Q: The target is an HxlR family transcriptional regulator from Alphaproteobacteria. Its sequence: MGGMTAPCPIALTMDVLGDRWSLVVLRDIMFGGRRTFRDLLSGSPEGIASNILSARLKRLVAEGLLTKRPDPGHSQRVHYTLTAPAIALVPVMATLSAWGRAHRPGAGSACSCGQLAQLDGAADWQAVMDALTARHLADPEGGLTAPLPPILARLATPPGRAQTETMP

The starting minibinder has 81 residues: GWKESLRYIVENKDKYFDLFANMSPEEIDAHFRDLVKEVSDDAFDIIMEFVLAVDDIEGKDLKKFEKKFRKFIRNLEKLLQ

The predicted pose of the binder on its target:
């Protein structure tokens, strides 16, 4: 009882990120370049269900990791924009990816997290965070429409390419 | 293609009402999983509005389900005109 006056920072982090999907969704936004519900759903390498994606996006917005911005051409559709706290997770995502590659059988490079392995140390992580800050925070409208800068383009995986090769 | 699939649903709406009313929200989501990859943005929005609205229904409230299904069909009819 007395030990709860200053909760553990890891435990507090788990209140926000401690589920199967929150970091995976953030990965797809940060490194996959997917900014809409449809792109996130269609481009999910793990096949996230639509109701789970909807709930996770709502939660990430409520917890201050994402904001919604109106789509310039469709007022009912939104783009998701990273916040500064979310961008600060880049080093966490990079080390989590490295751990997974080292310790999880079958870890591959099919998703954007495979290219996170090419990030070597704090300087690379800072460059990615700076690029995300410029795109999501400094110029949020231009960042919705401009091509990805080279550092982010190298991390992005084309959304849904393997999943759309068959037509009904 | 996808327009023909959606037109078939509209033309057979009573059959699909019965079919979807007996499905879980997860089964309805799965029913559209491949189709939503092919459709236009407007069709995507109509389908996802239905799928997510049905998932939001507490319990087995057929009256609320019917409202959501009728809106879905109306929106599809408008799209496919």
């Amino acid at each position: 009882m007395g030990g709860m006056t200053a909760p553990c920072p890891i435990a507090l982090t788990m209140d926000v990120l401690g589920d199967r999907w929150s970091l995976v969704v953030l990965r797809d936004i940060m490194f996959g370049g997917r900014r809409t519900f449809r792109d996130l759903l269609s481009g999910s390498p793990e096949g996230i269900a639509s109701n789970i994606l909807s709930a996770r996006l709502k939660r990430l917005v409520a917890e201050g990791l994402l904001t919604k911005r109106p789509d310039p051409g469709h007022s009912q559709r939104v783009h998701y924009t990273l916040t500064a706290p979310a961008i600060a997770l880049v080093p966490v995502m990079a080390t989590l990816s490295a751990w997974g590659r080292a310790h999880r059988p079958g870890a591959g490079s099919a998703c954007s997290c495979g290219q996170l392995a090419q990030l070597d140390g704090a300087a690379d992580w800072q460059a990615v965070m700076d690029a995300l800050t410029a795109r999501h925070l400094a110029d949020p409208e231009g960042g919705l429409t401009a091509p990805l800068p080279p550092i982010l383009a190298r991390l992005a995986t084309p959304p849904g390419r393997a999943q759309t090769e068959t037509m009904p | 293609g996808w327009k023909e699939s959606l037109r078939y649903i509209v033309e057979n709406k009573d059959k699909y009402f019965d079919l979807f009313a007996n499905m879980s929200p997860e089964e309805i989501d799965a029913h559209f999983r491949d189709l939503v990859k092919e459709v236009s943005d407007d069709a995507f929005d109509i389908i996802m509005e239905f799928v997510l609205a049905v998932d939001d229904i507490e319990g087995k409230d057929l009256k609320k389900f019917e409202k959501k299904f009728r809106k879905f069909i109306r929106n599809l009819e408008k799209l496919l005109q």

What site does it cover?

A: Target F37 and L41 form a hydrophobic patch on a surface that also presents basic R38 and R77 and polar S50, N51 and S54. The binder meets it with helices 2 and 3 and their connecting loop. All structures and outcomes here are predictions, with no measured affinities behind them.

Q: Round 1 substitutes F44->W and D45->N in binder helix 3. F44 rests against target F37, R38 and L41, and D45 forms a salt bridge with target R77. What happens?

A: The pair is predicted to be strongly deleterious, with no reliable pose. Crowding by tryptophan or the lost charge could be responsible. The start remains the running best.

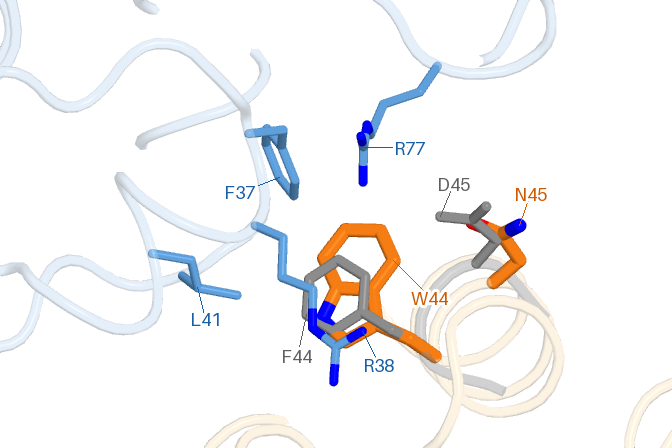
Binder F44->W and D45->N by target F37, R38, L41 and R77, with old side chains gray, new ones orange and target residues blue. These views use one predicted model apiece and draw its polar contacts as dashes; the text follows the consensus of the predictions, so the two can differ.

Q: Round 2 pairs E38->L in helix 2 with D45->Y. Binder E38 grazes target R38, and D45 has that salt bridge.

A: This comes out ahead in the prediction and becomes the running best. Binder L38 stays peripheral, Y45 lies against target Q76 and R77, and binder D41 stops packing against R77. The ring's broad surface may repay the lost salt bridge, though neither substitution is isolated.

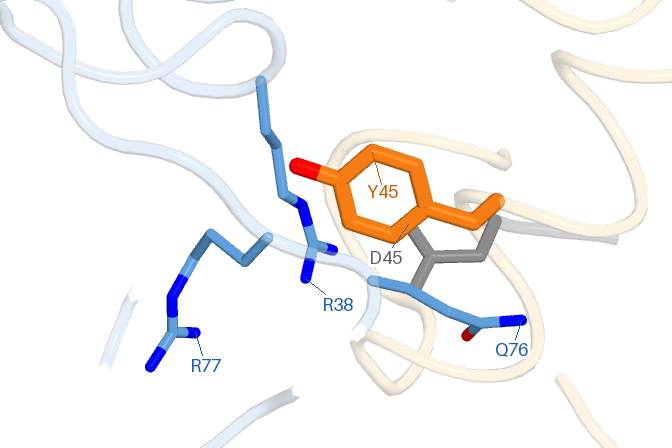
D45->Y by target R38, Q76 and R77.

Q: Round 3 brings S5->V, L38->E and L52->D. S5 in helix 1 has no lasting contact, L38 grazes target R38, and L52 in helix 3 covers target S50, N51 and S54.

A: The variant falls far behind in the prediction and cannot be placed confidently. Burying a charge at binder position 52 is a plausible cause.

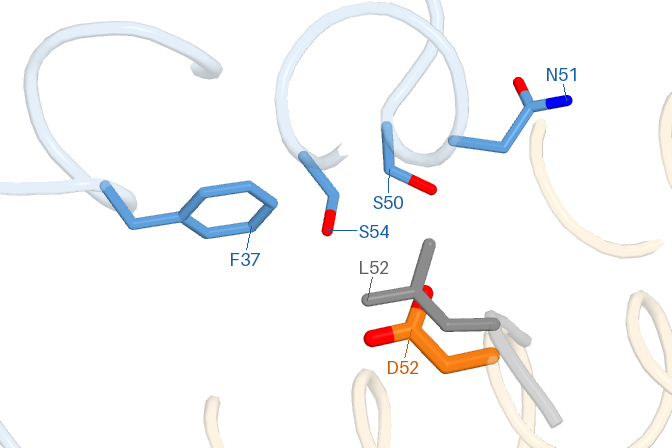
L52->D by target F37, S50, N51 and S54.

Q: What of round 4, V39->F and F44->H? The backbone of loop residue V39 hydrogen-bonds to target R38, and F44 covers the hydrophobic patch.

A: Together they are predicted to be very deleterious, leaving the pose uncertain. Histidine may be too polar for the patch, or phenylalanine may disturb the loop.

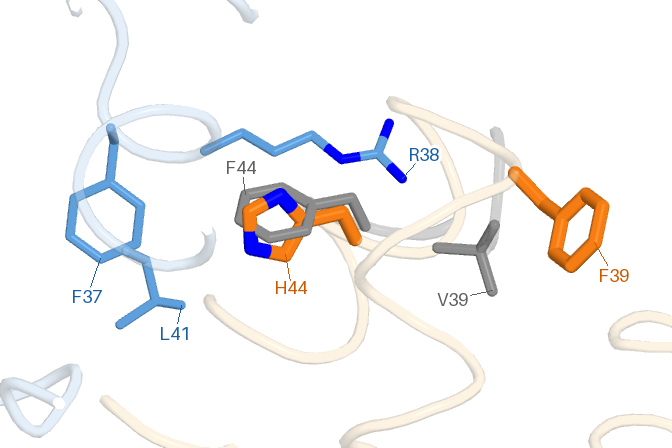
F44->H and V39->F, overlaid on the earlier pose, by target F37, R38 and L41.

Q: Round 5 combines F44->D, Y45->T and D55->N. F44 covers the patch, Y45 meets target Q76 and R77, and D55 in helix 3 touches and hydrogen-bonds to target N51.

A: It comes out far behind in the prediction, without a dependable pose. Losing two aromatic rings probably removes much of the packing.

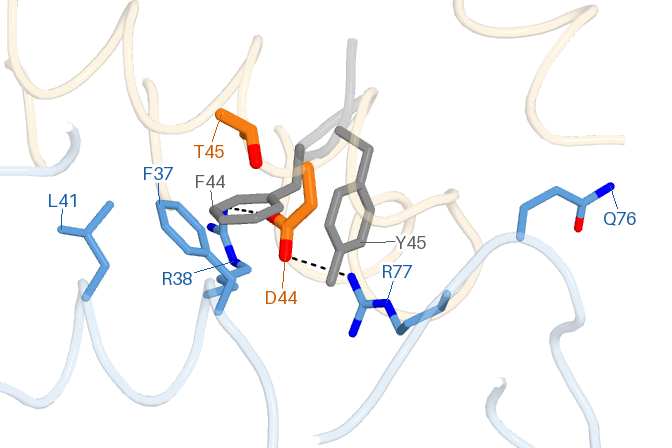
F44->D and Y45->T by target F37, R38, L41, Q76 and R77.

Q: And round 6, D29->E in helix 2? D29 hydrogen-bonds to both backbone and side chain of target S50.

A: It is predicted to be neutral, so the running best stands. Binder E29 keeps only the side-chain bond, while binder E49 gains one to target Q76, perhaps balancing the loss.

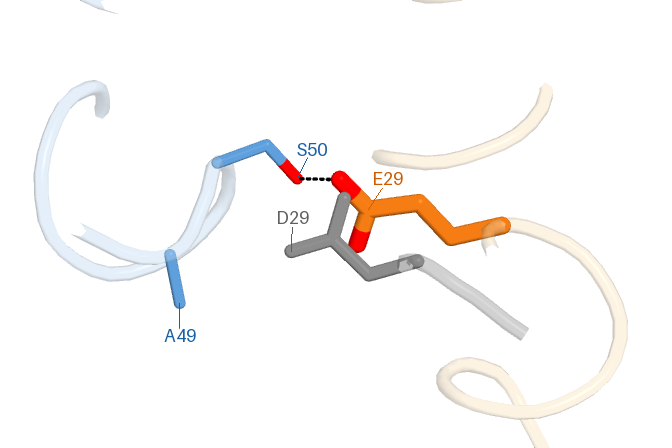
D29->E by target A49 and S50.

Q: Round 7 tries D29->Q and F44->M, changing the partners of target S50 and the patch.

A: The predicted effect is strongly deleterious, and no clear pose emerges. Flexible methionine may replace a flat ring poorly, but the lost carboxylate could also matter.

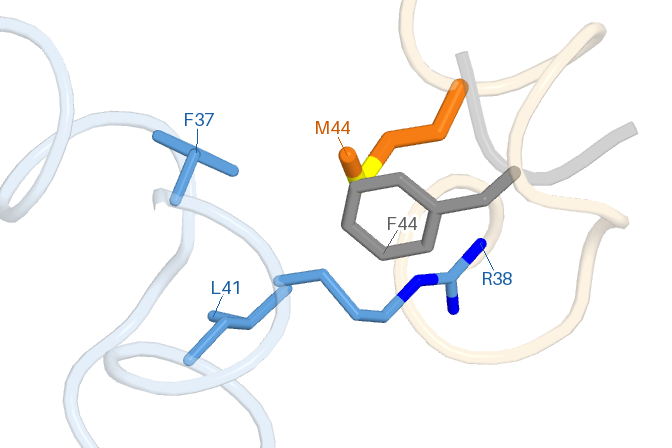
F44->M by target F37, R38 and L41.

Q: Round 8 has K37->R, V39->F and L52->F. K37 in helix 2 brushes target R38 and S42, V39 bonds to target R38, and L52 covers target S50, N51 and S54.

A: It lands far behind in the prediction. Yet binder R37 meets target S42, F39 keeps its backbone bond, F52 adds target F37, and binder R33 bonds to the backbone of target I48. These contacts do not explain the drop.

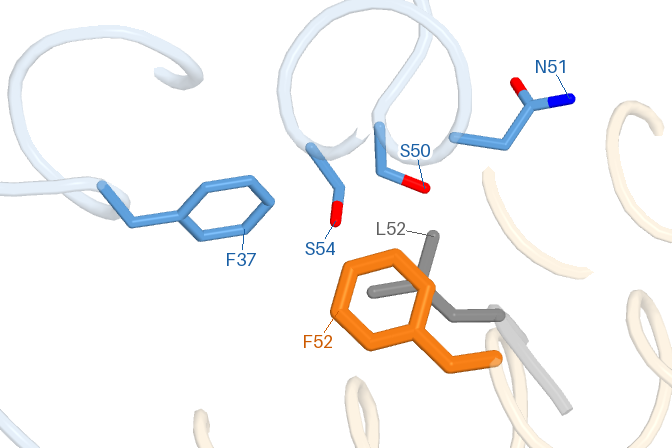
L52->F by target F37, S50, N51 and S54.

Q: Round 9 makes D42->G, F44->Y and Y45->R in helix 3. D42 skims target Q76, F44 covers the patch, and Y45 meets target Q76 and R77.

A: The set is predicted to be highly deleterious, with no trustworthy placement. Glycine may loosen the helix, tyrosine may bury a hydroxyl, and arginine may repel target R77.

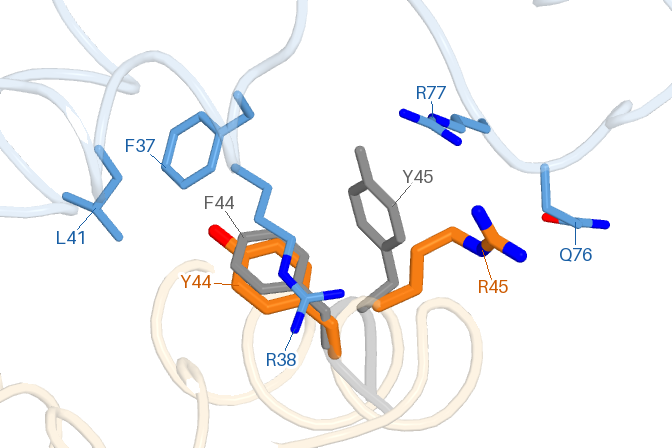
Y45->R and F44->Y by target F37, R38, L41, Q76 and R77.

Q: How does round 10 fare, with F44->E alone at the contact with target F37, R38 and L41?

A: It comes out far behind in the prediction, and the pose becomes unreliable. This isolates binder position 44: even beside target R38, an acid apparently cannot replace hydrophobic packing.

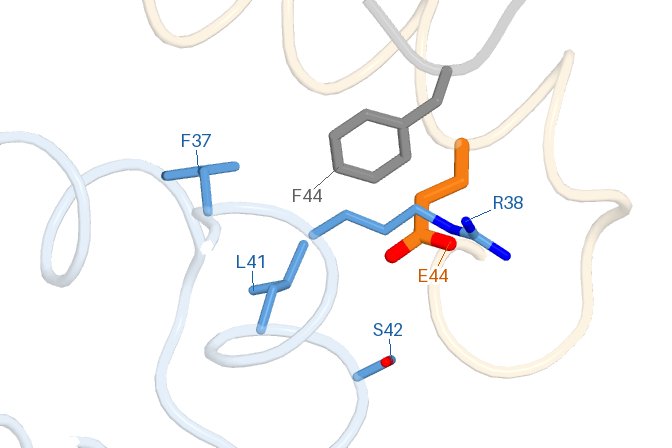
F44->E by target F37, R38, L41 and S42.

Q: Round 11 joins E26->Q with F44->L. E26 in helix 2 just reaches target N51, and F44 covers the patch.

A: This is predicted to be strongly deleterious, with no settled pose. Since binder E26 is peripheral, hydrophobicity alone may not suffice at position 44, although the two effects cannot be separated.

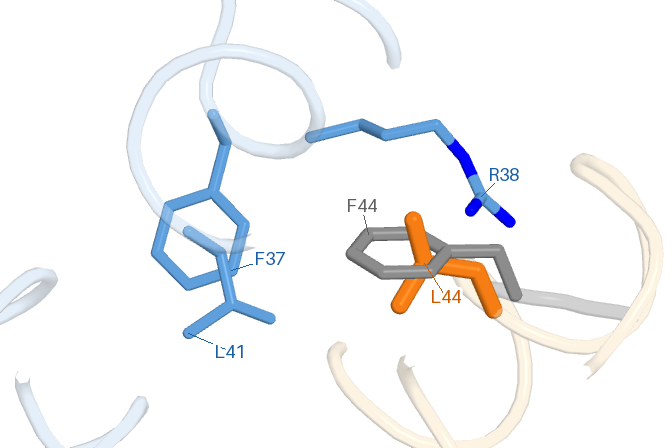
F44->L by target F37, R38 and L41.

Q: Round 12 is K37->W, where lysine brushes target R38 and S42.

A: The prediction is about level, and the substitution is not kept. Tryptophan settles against target L41 and S42, but extra contact at this edge seems to add little.

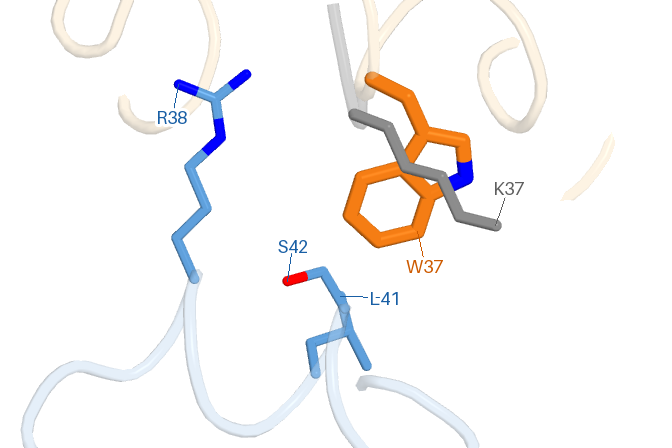
K37->W by target R38, L41 and S42.

Q: Round 13 introduces K3->R in helix 1, with D34->E and V36->I in helix 2. Only V36 has a steady contact, a backbone hydrogen bond to target R38.

A: The trio is predicted to be beneficial and enters the running best. Binder I36 keeps that bond and the others still lack steady contacts, so the gain is unexplained.

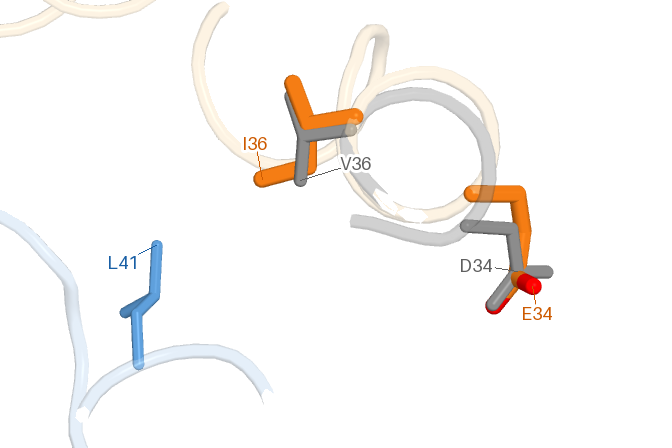
V36->I and D34->E, shown with target L41.

Q: Round 14 changes helix 3 with D41->S, M48->F and L52->R. D41 now forms salt bridges with target R38 and R77, M48 touches target F37 and L41, and L52 covers target S50, N51 and S54.

A: It falls far behind in the prediction, with no convincing pose. Removing an acid and adding a base may suit this basic site poorly, and phenylalanine could crowd the patch.

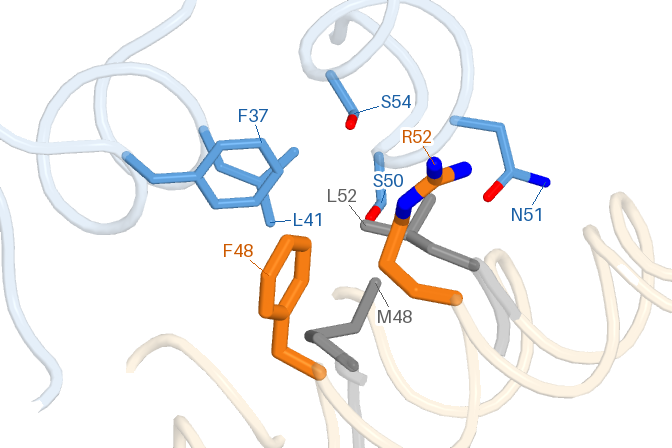
L52->R and M48->F by target F37, L41, S50, N51 and S54.

Q: What about round 15, D42->L and E49->H in helix 3? D42 now hydrogen-bonds to target H74, and E49 skims target Q76.

A: They are predicted to be very deleterious, and placement is uncertain. Losing that hydrogen bond or the two negative charges may be why.

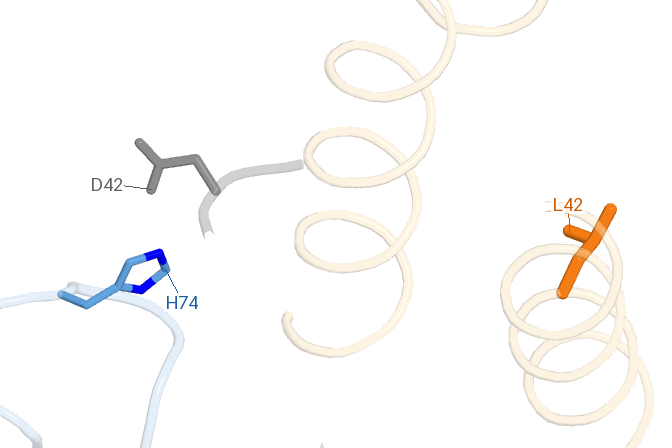
D42->L, overlaid on the earlier pose, by target H74.

Q: Round 16 is M48->I, where methionine touches target F37 and L41.

A: It comes out ahead in the prediction and joins the running best. Binder I48 keeps only target F37, while binder I36 now reaches target L41. The shorter, branched side chain may let the helices seat more snugly.

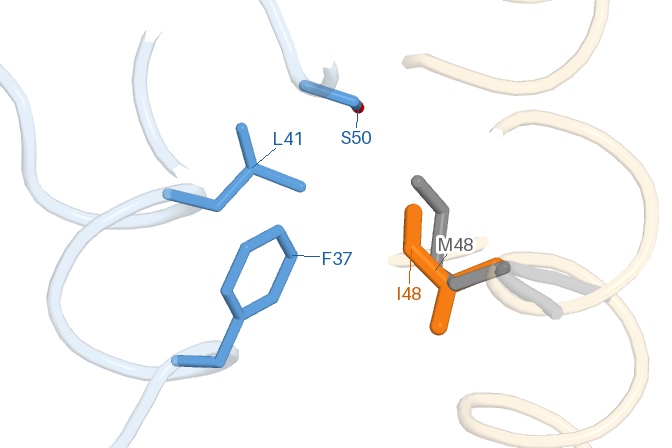
M48->I by target F37, L41 and S50.

Q: Round 17 combines D29->T, V39->Q and D41->Y. D29 bonds to target S50, V39's backbone to target R38, and D41 pairs with target R38 and R77.

A: The combination is predicted to be strongly deleterious and yields no reliable pose. Losing both acidic anchors is a likely reason.

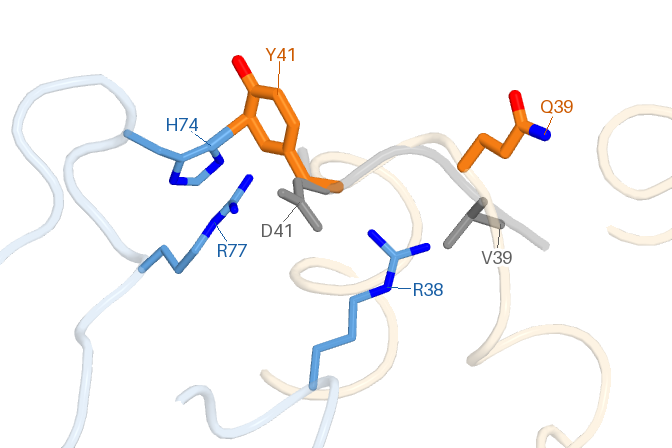
D41->Y and V39->Q by target R38, H74 and R77.

Q: Which design is best overall?

A: The round 16 design, carrying K3->R, D34->E, V36->I, E38->L, D45->Y and M48->I, comes out far ahead of the start in the prediction, with a confidently modelled interface. Its sequence: GWRESLRYIVENKDKYFDLFANMSPEEIDAHFRELIKLVSDDAFYIIIEFVLAVDDIEGKDLKKFEKKFRKFIRNLEKLLQ

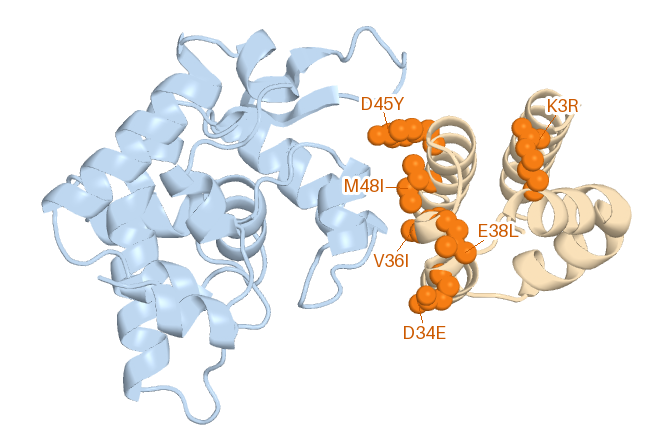
The final complex, with target pale blue, binder pale orange and side chains that differ from the start as orange spheres.

Q: What does this target want from a binder?

A: The predictions favor a hydrophobic center: binder F44, I48 and I36 over the patch formed by target F37 and L41, with binder L52 against target S50, N51 and S54. An aromatic binder Y45 suits the target's loop residues H74, Q76 and R77.

Around that center they favor binder acids: D29 for target S50, D41 for target R38 and R77, D42 for target H74, and D55 for target N51. The backbone at binder positions 36 and 39 also holds target R38.

They argue against replacing binder F44, putting charge at position 52, or stripping those acids, though most of that evidence comes from combined substitutions. Larger side chains that merely add contacts bring no assured gain in predicted binding.